# Reading a minibinder's interface with an anti-sigma factor antagonist

The starting design is a 63-residue minibinder that rests its second and third helices, and the loop between them, against a mostly helical face of its target, an anti-sigma factor antagonist. Every structure and binding outcome here comes from prediction rather than measurement.

Target sequence: MEAASRTGTPRVSRADRLSVETRPGRGPGTVVLTLDGELDHDTAEPLRDALETHSGVGRVVVDCSGLQFCDSTGLNLLLRARLRLLAAGGHVDLTGLRSPVDRIFEITGALKVFRVYEDVDAALAAPEA

Starting binder: MSENEREYKRAAEEARKLVANDPFYKILADSLYDSIGKLTEDEYKFAIKFVRQFIKLYKEANQ

A model of the two together, with the target as the first chain:
């Protein structure tokens, strides 16, 4: 009975496996995107859209604490967003990486590319927040 | 060398060659290459799929 987030749009078991919630961070140039579920080729569109929408802000903080899976489509979207925001003078930061996604990011070198924080509060308290 | 490590090495080498002149992906490709020999069997299974998908996406976006 409890519809946690998206019960009205199951097209195939994979289409509704990721939700992306957007909210303001602290300060005029920061946005927090909260991910819940699995990020892959079939579910990437909400994240891609959110990252594109906010490609001109000073900082996007991606809260990965609810992220249960990430394939190369997901990582590629984050990497492309990072480069896009950097070109505009901004940043993409990650928080809350958990197993098994943190292992994925370690293997691929993503932990060396992104600024990574324990949680959103830590990211927002950091310099430039 | 396990079958999974061999397959991973092939994929990582292919990715590195594919993006050799692309600074957008260079850090990723170098990290994948540097991880050869340093993963568990379960990590290789996942990483092969990851790298093969990356190669496919890169080719579709750039050629």
């Amino acid at each position: 009975m409890e519809a946690a987030s998206r019960t009205g749009t199951p097209r195939v078991s994979r289409a509704d496996r990721l939700s992306v919630e957007t909210r303001p961070g602290r300060g005029p140039g920061t946005v927090v995107l909260t991910l819940d579920g699995e990020l892959d080729h079939d579910t990437a569109e909400p994240l891609r859209d959110a990252l594109e929408t906010h490609s001109g802000v000073g900082r996007v903080v991606v809260d990965c604490s609810g992220l249960q899976f990430c394939d190369s489509t997901g990582l590629n979207l984050l990497l492309r967003a990072r480069l896009r925001l950097l070109a505009a003078g901004g940043h993409v930061d990650l928080t809350g990486l958990r197993s098994p996604v943190d292992r994925i990011f370690e293997i691929t070198g993503a932990l060396k590319v992104f600024r990574v924080y324990e949680d959103v509060d830590a990211a927002l308290a950091a310099p430039e927040a | 060398m396990s079958e999974n490590e061999r397959e991973y090495k092939r994929a990582a080498e292919e990715a590195r060659k594919l993006v050799a002149n692309d600074p957008f992906y260079k850090i990723l490709a170098d990290s994948l290459y540097d991880s050869i020999g340093k993963l568990t069997e379960d990590e290789y299974k996942f990483a092969i799929k990851f790298v093969r998908q990356f190669i496919k996406l890169y080719k579709e976006a750039n050629q």

On the binder's helix 2, Phe24, Ile27, Leu28 and Leu32 cover a target surface that includes Leu79, Leu83, Thr108 and Val113, while Tyr25 and Ser31 supply hydrogen bonds. Leu39, in the binder's loop, meets target Ile107. Helix 3 runs from target Arg103 to Thr73, presenting its own Phe46, Phe50 and Phe54 along the way.

Each mutant is built from, and compared with, the best design so far, called the parent. All replacements are in the binder.

## 1. Position 50

For valine in place of Phe50, the model expects binding to fall. The parent's ring lies against target Asp71, Ser72, Leu75, Ile104 and Thr108, whereas the mutant cannot be placed reliably. Valine is probably too short to span that patch, and the parent stays.

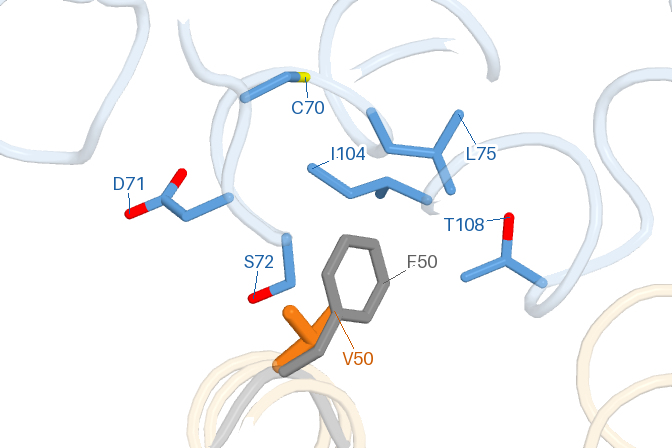
Valine (orange) in place of Phe50 (gray), laid onto the parent's pose, with target residues including Ser72, Leu75 and Ile104 in blue. Dashes in these pictures mark polar contacts in a single prediction; the text counts only contacts that most of the models share.

## 2. Positions 27 and 39

With valine in place of Ile27 and aspartate in place of Leu39, the binder is predicted to hold the target much more loosely. The original side chains touch target Val113 and Ile107, respectively, and no convincing complex emerges without them. A charge beside greasy Ile107 is a plausible cost, but the shorter valine may also contribute. Neither is kept.

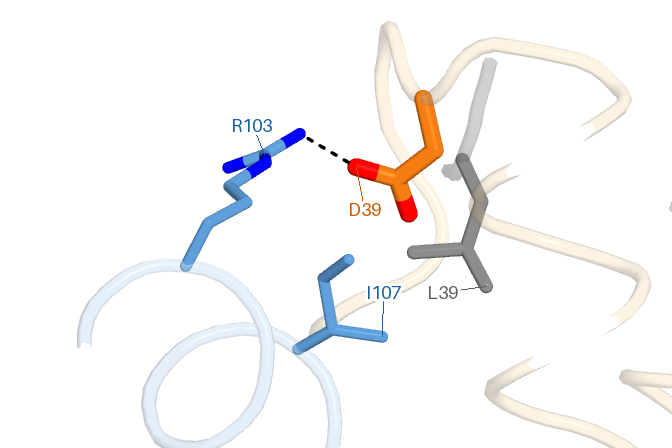
Aspartate in place of Leu39, with target Arg103 and Ile107.

## 3. Positions 24 and 50

With methionine in place of Phe24 and arginine in place of Phe50, computed affinity drops sharply. In the parent, Phe24 covers target Leu79, Arg80 and Leu83; the mutant's pose is uncertain. Burying arginine's charge near target Leu75 and Ile104 is likely expensive, though the replacements cannot be judged separately. Both are dropped.

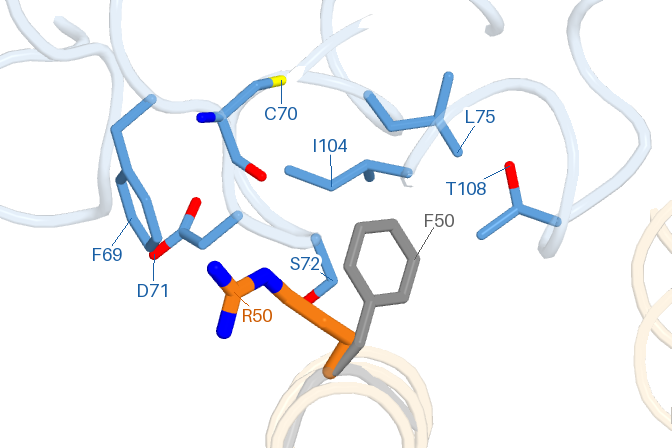
Arginine in place of Phe50, laid onto the parent's pose near target Phe69, Leu75 and Ile104.

## 4. Position 25

Serine goes in place of Tyr25, and predicted affinity worsens. The tyrosine hydrogen-bonds to target Asn76, while the mutant has no dependable pose. Serine also carries a hydroxyl, but presumably holds it too close to the backbone to reach. Tyrosine stays.

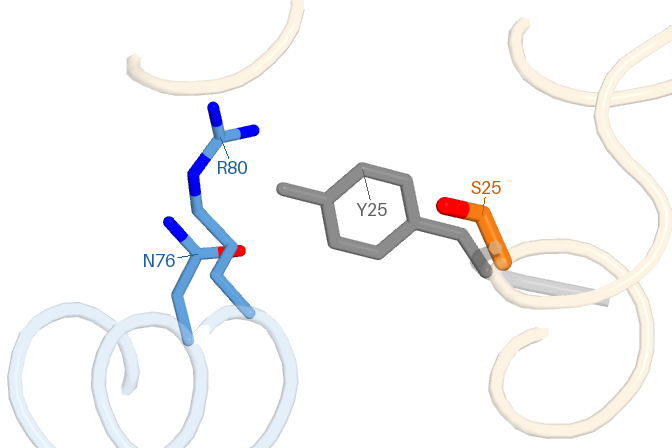
Serine in place of Tyr25, laid onto the parent's pose beside target Asn76 and Arg80.

## 5. Positions 43 and 54

In the modelled complex, the mutant with lysine in place of Glu43 and tyrosine in place of Phe54 binds less favorably than the parent. Binder Glu43 lies against target Arg103 and Ile107, and Phe54 makes a backbone hydrogen bond to target Ser72. The new contacts are unresolved: lysine may repel the arginine, or tyrosine's hydroxyl may fit poorly. The parent stands.

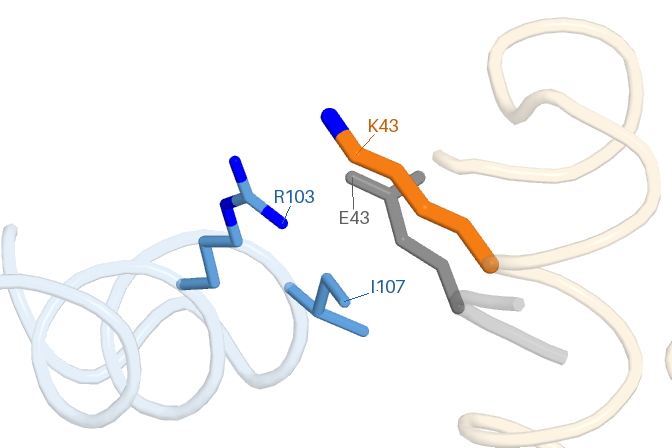
Lysine in place of Glu43, with target Arg103 and Ile107.

## 6. Position 25

The prediction for threonine in place of Tyr25 is a loss of binding. As with serine, no trustworthy pose results, again suggesting that a short hydroxyl-bearing side chain cannot match tyrosine's reach toward target Asn76. The parent is unchanged.

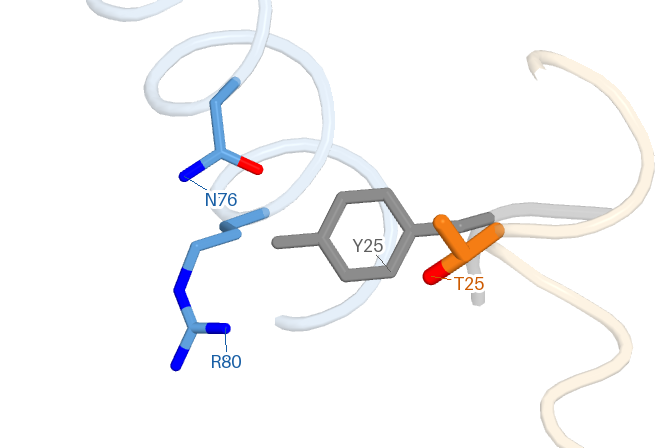
Threonine in place of Tyr25, laid onto the parent's pose beside target Asn76 and Arg80.

## 7. Position 32

For methionine in place of Leu32, the model expects binding to rise substantially. Both side chains rest on target Thr108. Elsewhere, binder Lys38 gains a backbone hydrogen bond to target Arg103, and binder Leu57 picks up target Ser72. Unbranched, flexible methionine may let the helices settle better, although these contacts only partly explain so large a gain. This mutant becomes the parent.

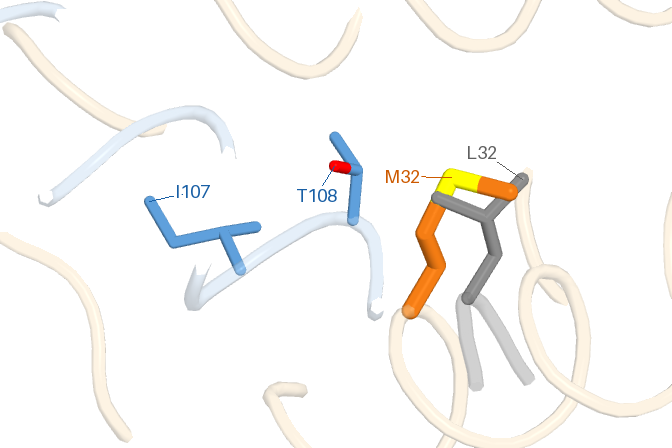
Methionine in place of Leu32, with target Ile107 and Thr108.

## 8. Positions 24 and 54

With methionine in place of Phe24 and leucine in place of Phe54, the binder is predicted to grip much more tightly. Met24 touches target Leu79, Leu83 and Val113, as the ring does in the current parent. Leu54 trades a backbone hydrogen bond to target Ser72 for packing against Ser72 and Asn76.

Binder Tyr25 also gains target Leu79, while binder Lys38 and Glu43 lose contacts with target Arg103, and binder Gln53 loses its hydrogen bond to target Asp71. A better nonpolar fit may outweigh those losses, but the credit belongs to the pair. Both carry forward.

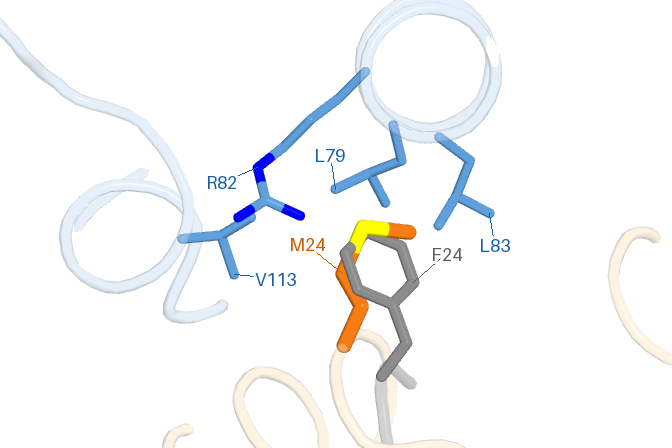
Methionine in place of Phe24, with target Leu79, Arg82, Leu83 and Val113.

## 9. Positions 24 and 57

With phenylalanine in place of Met24 and glutamine in place of Leu57, computed affinity falls. The ring keeps methionine's partners and adds target Arg82. Gln57 gives up leucine's packing on target Thr73 and only grazes Asn76 and Arg80. Among other shifts, binder Tyr25 loses its hydrogen bond to Asn76. Either replacement could be responsible, and neither is kept.

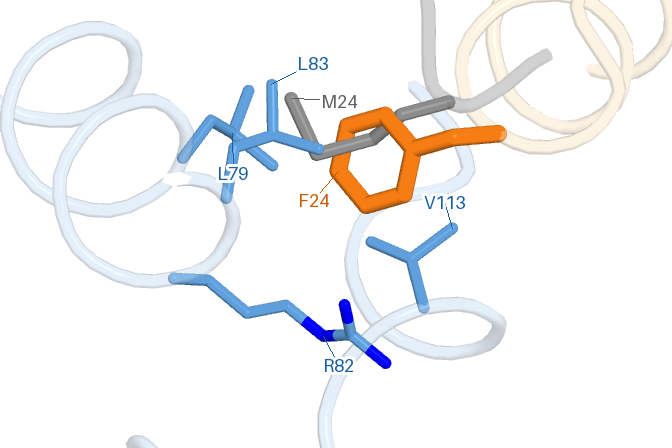
Phenylalanine in place of Met24, with target Leu79, Arg82, Leu83 and Val113.

## 10. Positions 24 and 32

Tryptophan goes in place of Met24 and asparagine in place of Met32, and predicted affinity worsens greatly. The parent's methionines cover target Leu79, Leu83, Val113 and Thr108; the mutant finds no reliable seat. Tryptophan may be too bulky, asparagine too short and polar, or both. The methionines stay.

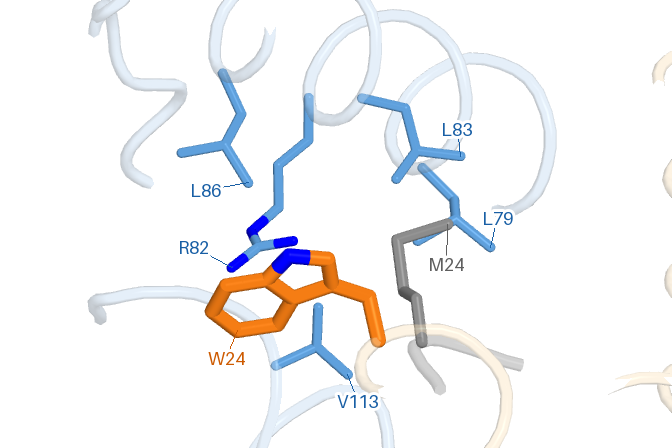
Tryptophan in place of Met24, with target Leu79, Leu83, Leu86 and Val113.

## 11. Position 31

In the modelled complex, the mutant with tyrosine in place of Ser31 binds far less favorably than the parent. Serine hydrogen-bonds to the target backbone at Ile107 and Gly109. Tyrosine bonds to the backbone of target Glu106 instead and presses on Glu106, Ile107, Gly109 and Lys112, while binder Leu54 loses target Ser72. Despite its added contacts, the ring may wedge the surfaces apart. Serine stays.

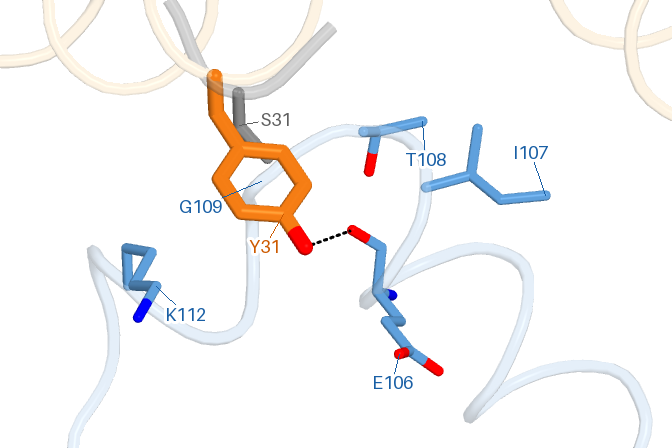
Tyrosine in place of Ser31, with target Glu106, Ile107, Gly109 and Lys112.

## 12. Positions 24 and 31

The prediction for glutamine in place of Met24 and alanine in place of Ser31 is a large loss. Gln24 hydrogen-bonds to target Arg82 and keeps Leu83, but leaves Leu79 and Val113. Ala31 touches target Lys112 and lacks serine's hydrogen bonds. Binder Tyr25 also loses target Asn76 and Leu79, and binder Phe46 loses target Phe69. Reduced nonpolar coverage may matter, though this pair alone cannot settle the cause. The parent remains.

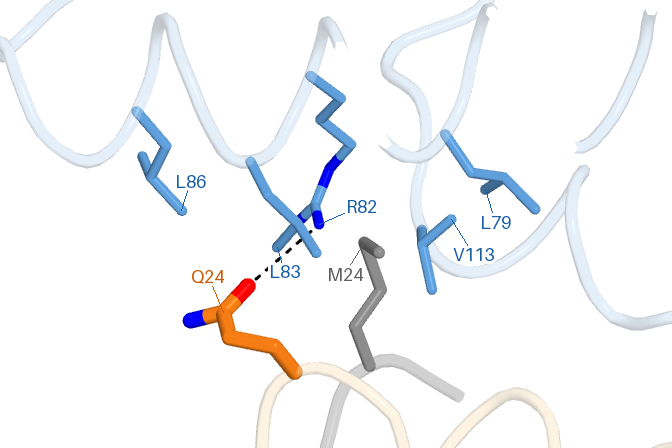
Glutamine in place of Met24, with target Leu79, Arg82, Leu83 and Val113.

## 13. Position 28

For tryptophan in place of Leu28, the model expects binding to fall steeply. In the parent, leucine nestles against target Leu79 and Val113. Tryptophan instead touches target Gly109 and hydrogen-bonds to the backbone of Thr108. Binder Tyr25, Ser31 and Phe50 each lose a hydrogen bond, suggesting that the large ring disturbs both helices. Leucine stays.

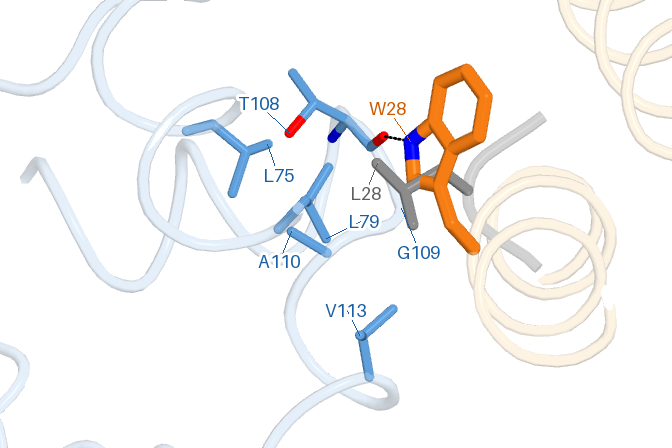
Tryptophan in place of Leu28, with target Leu79, Thr108, Gly109 and Val113.

## 14. Position 47

With methionine in place of Ala47, the binder is predicted to hold the target more tightly. The alanine, on helix 3, makes no lasting contact, whereas methionine reaches target Ile107, which binder Glu43 no longer touches. A nonpolar side chain probably makes a better neighbor for isoleucine than glutamate does. This mutant becomes the parent.

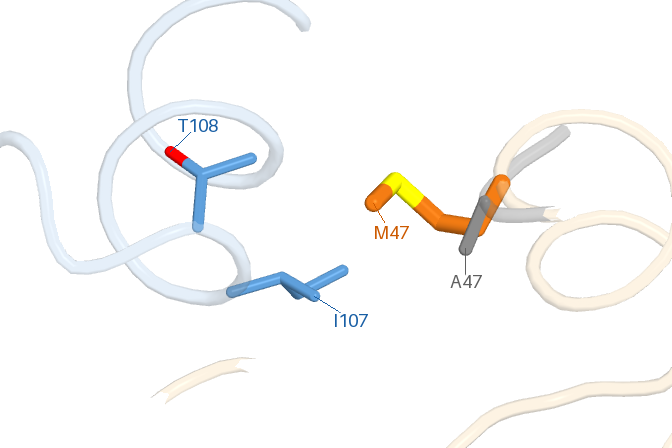
Methionine in place of Ala47, with target Ile107 and Thr108.

## 15. Position 50

With serine in place of Phe50, computed affinity plunges. The ring's broad packing and the backbone hydrogen bond to target Ser72 give way to a faint brush with that residue. Binder Tyr25 and Leu54 lose packing too. As with valine, a small side chain seems to leave this patch unfilled. The parent stands.

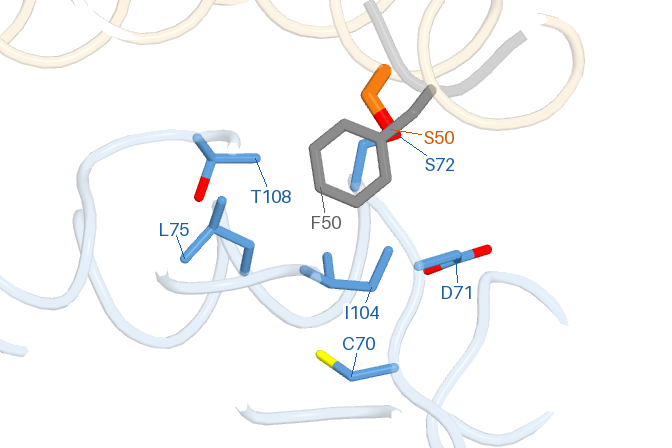
Serine in place of Phe50, with target Ser72, Leu75, Ile104 and Thr108.

## 16. Position 31

Alanine goes in place of Ser31, and predicted affinity is roughly maintained. Serine's hydrogen bonds to the target backbone give way to light contact with Ile107, Thr108, Gly109 and Lys112, while binder Met47 gains Thr108. Small size appears to matter more here than the hydroxyl. That points to glutamine as the likelier problem in mutant 12, although the parents differ. Serine is retained.

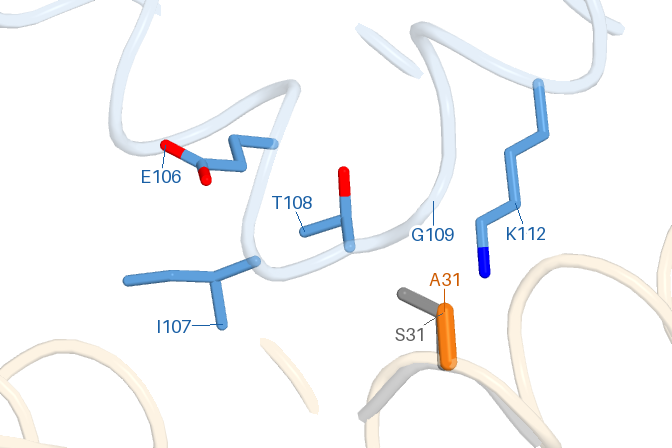
Alanine in place of Ser31, with target Ile107, Thr108, Gly109 and Lys112.

## What this target wants

The best design is mutant 14, predicted to bind far better than the start, with a confidently modelled interface. It carries methionine in place of Phe24, Leu32 and Ala47, and leucine in place of Phe54.

Final binder: MSENEREYKRAAEEARKLVANDPMYKILADSMYDSIGKLTEDEYKFMIKFVRQLIKLYKEANQ

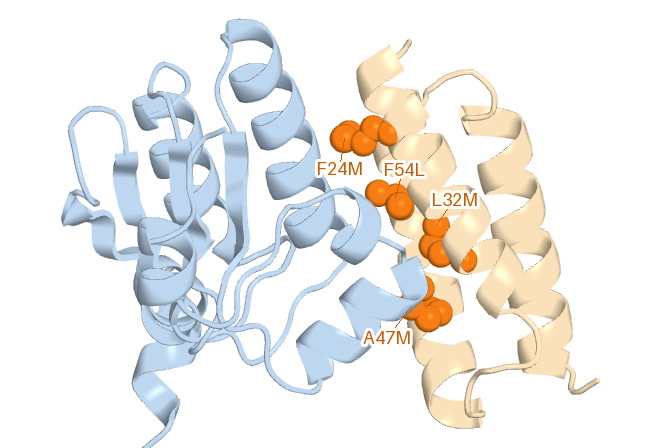
The final complex, with the target pale blue, the binder pale orange and side chains that differ from the start as orange spheres.

On binder helix 3, the predictions favor a large aromatic at position 50, against target Leu75 and Ile104, and a long nonpolar side chain at 47 to reach target Ile107. On helix 2, they favor tyrosine at 25 for target Asn76, leucine at 28 for Leu79 and Val113, a small residue at 31, and methionine at 32 for Thr108. Binder Met24 and Leu54 are supported as a pair.

The best design also keeps Ile27, Leu39 and Leu57 for packing, and Glu43 for a salt bridge with target Arg103, though each is tested only alongside another replacement.

The predictions argue against shrinking binder positions 25 or 50 and against bulky rings at 28 or 31. More tentatively, since the evidence comes from paired replacements, they discourage charged or polar side chains at 24, 32 and 39, where the binder meets largely nonpolar target surface.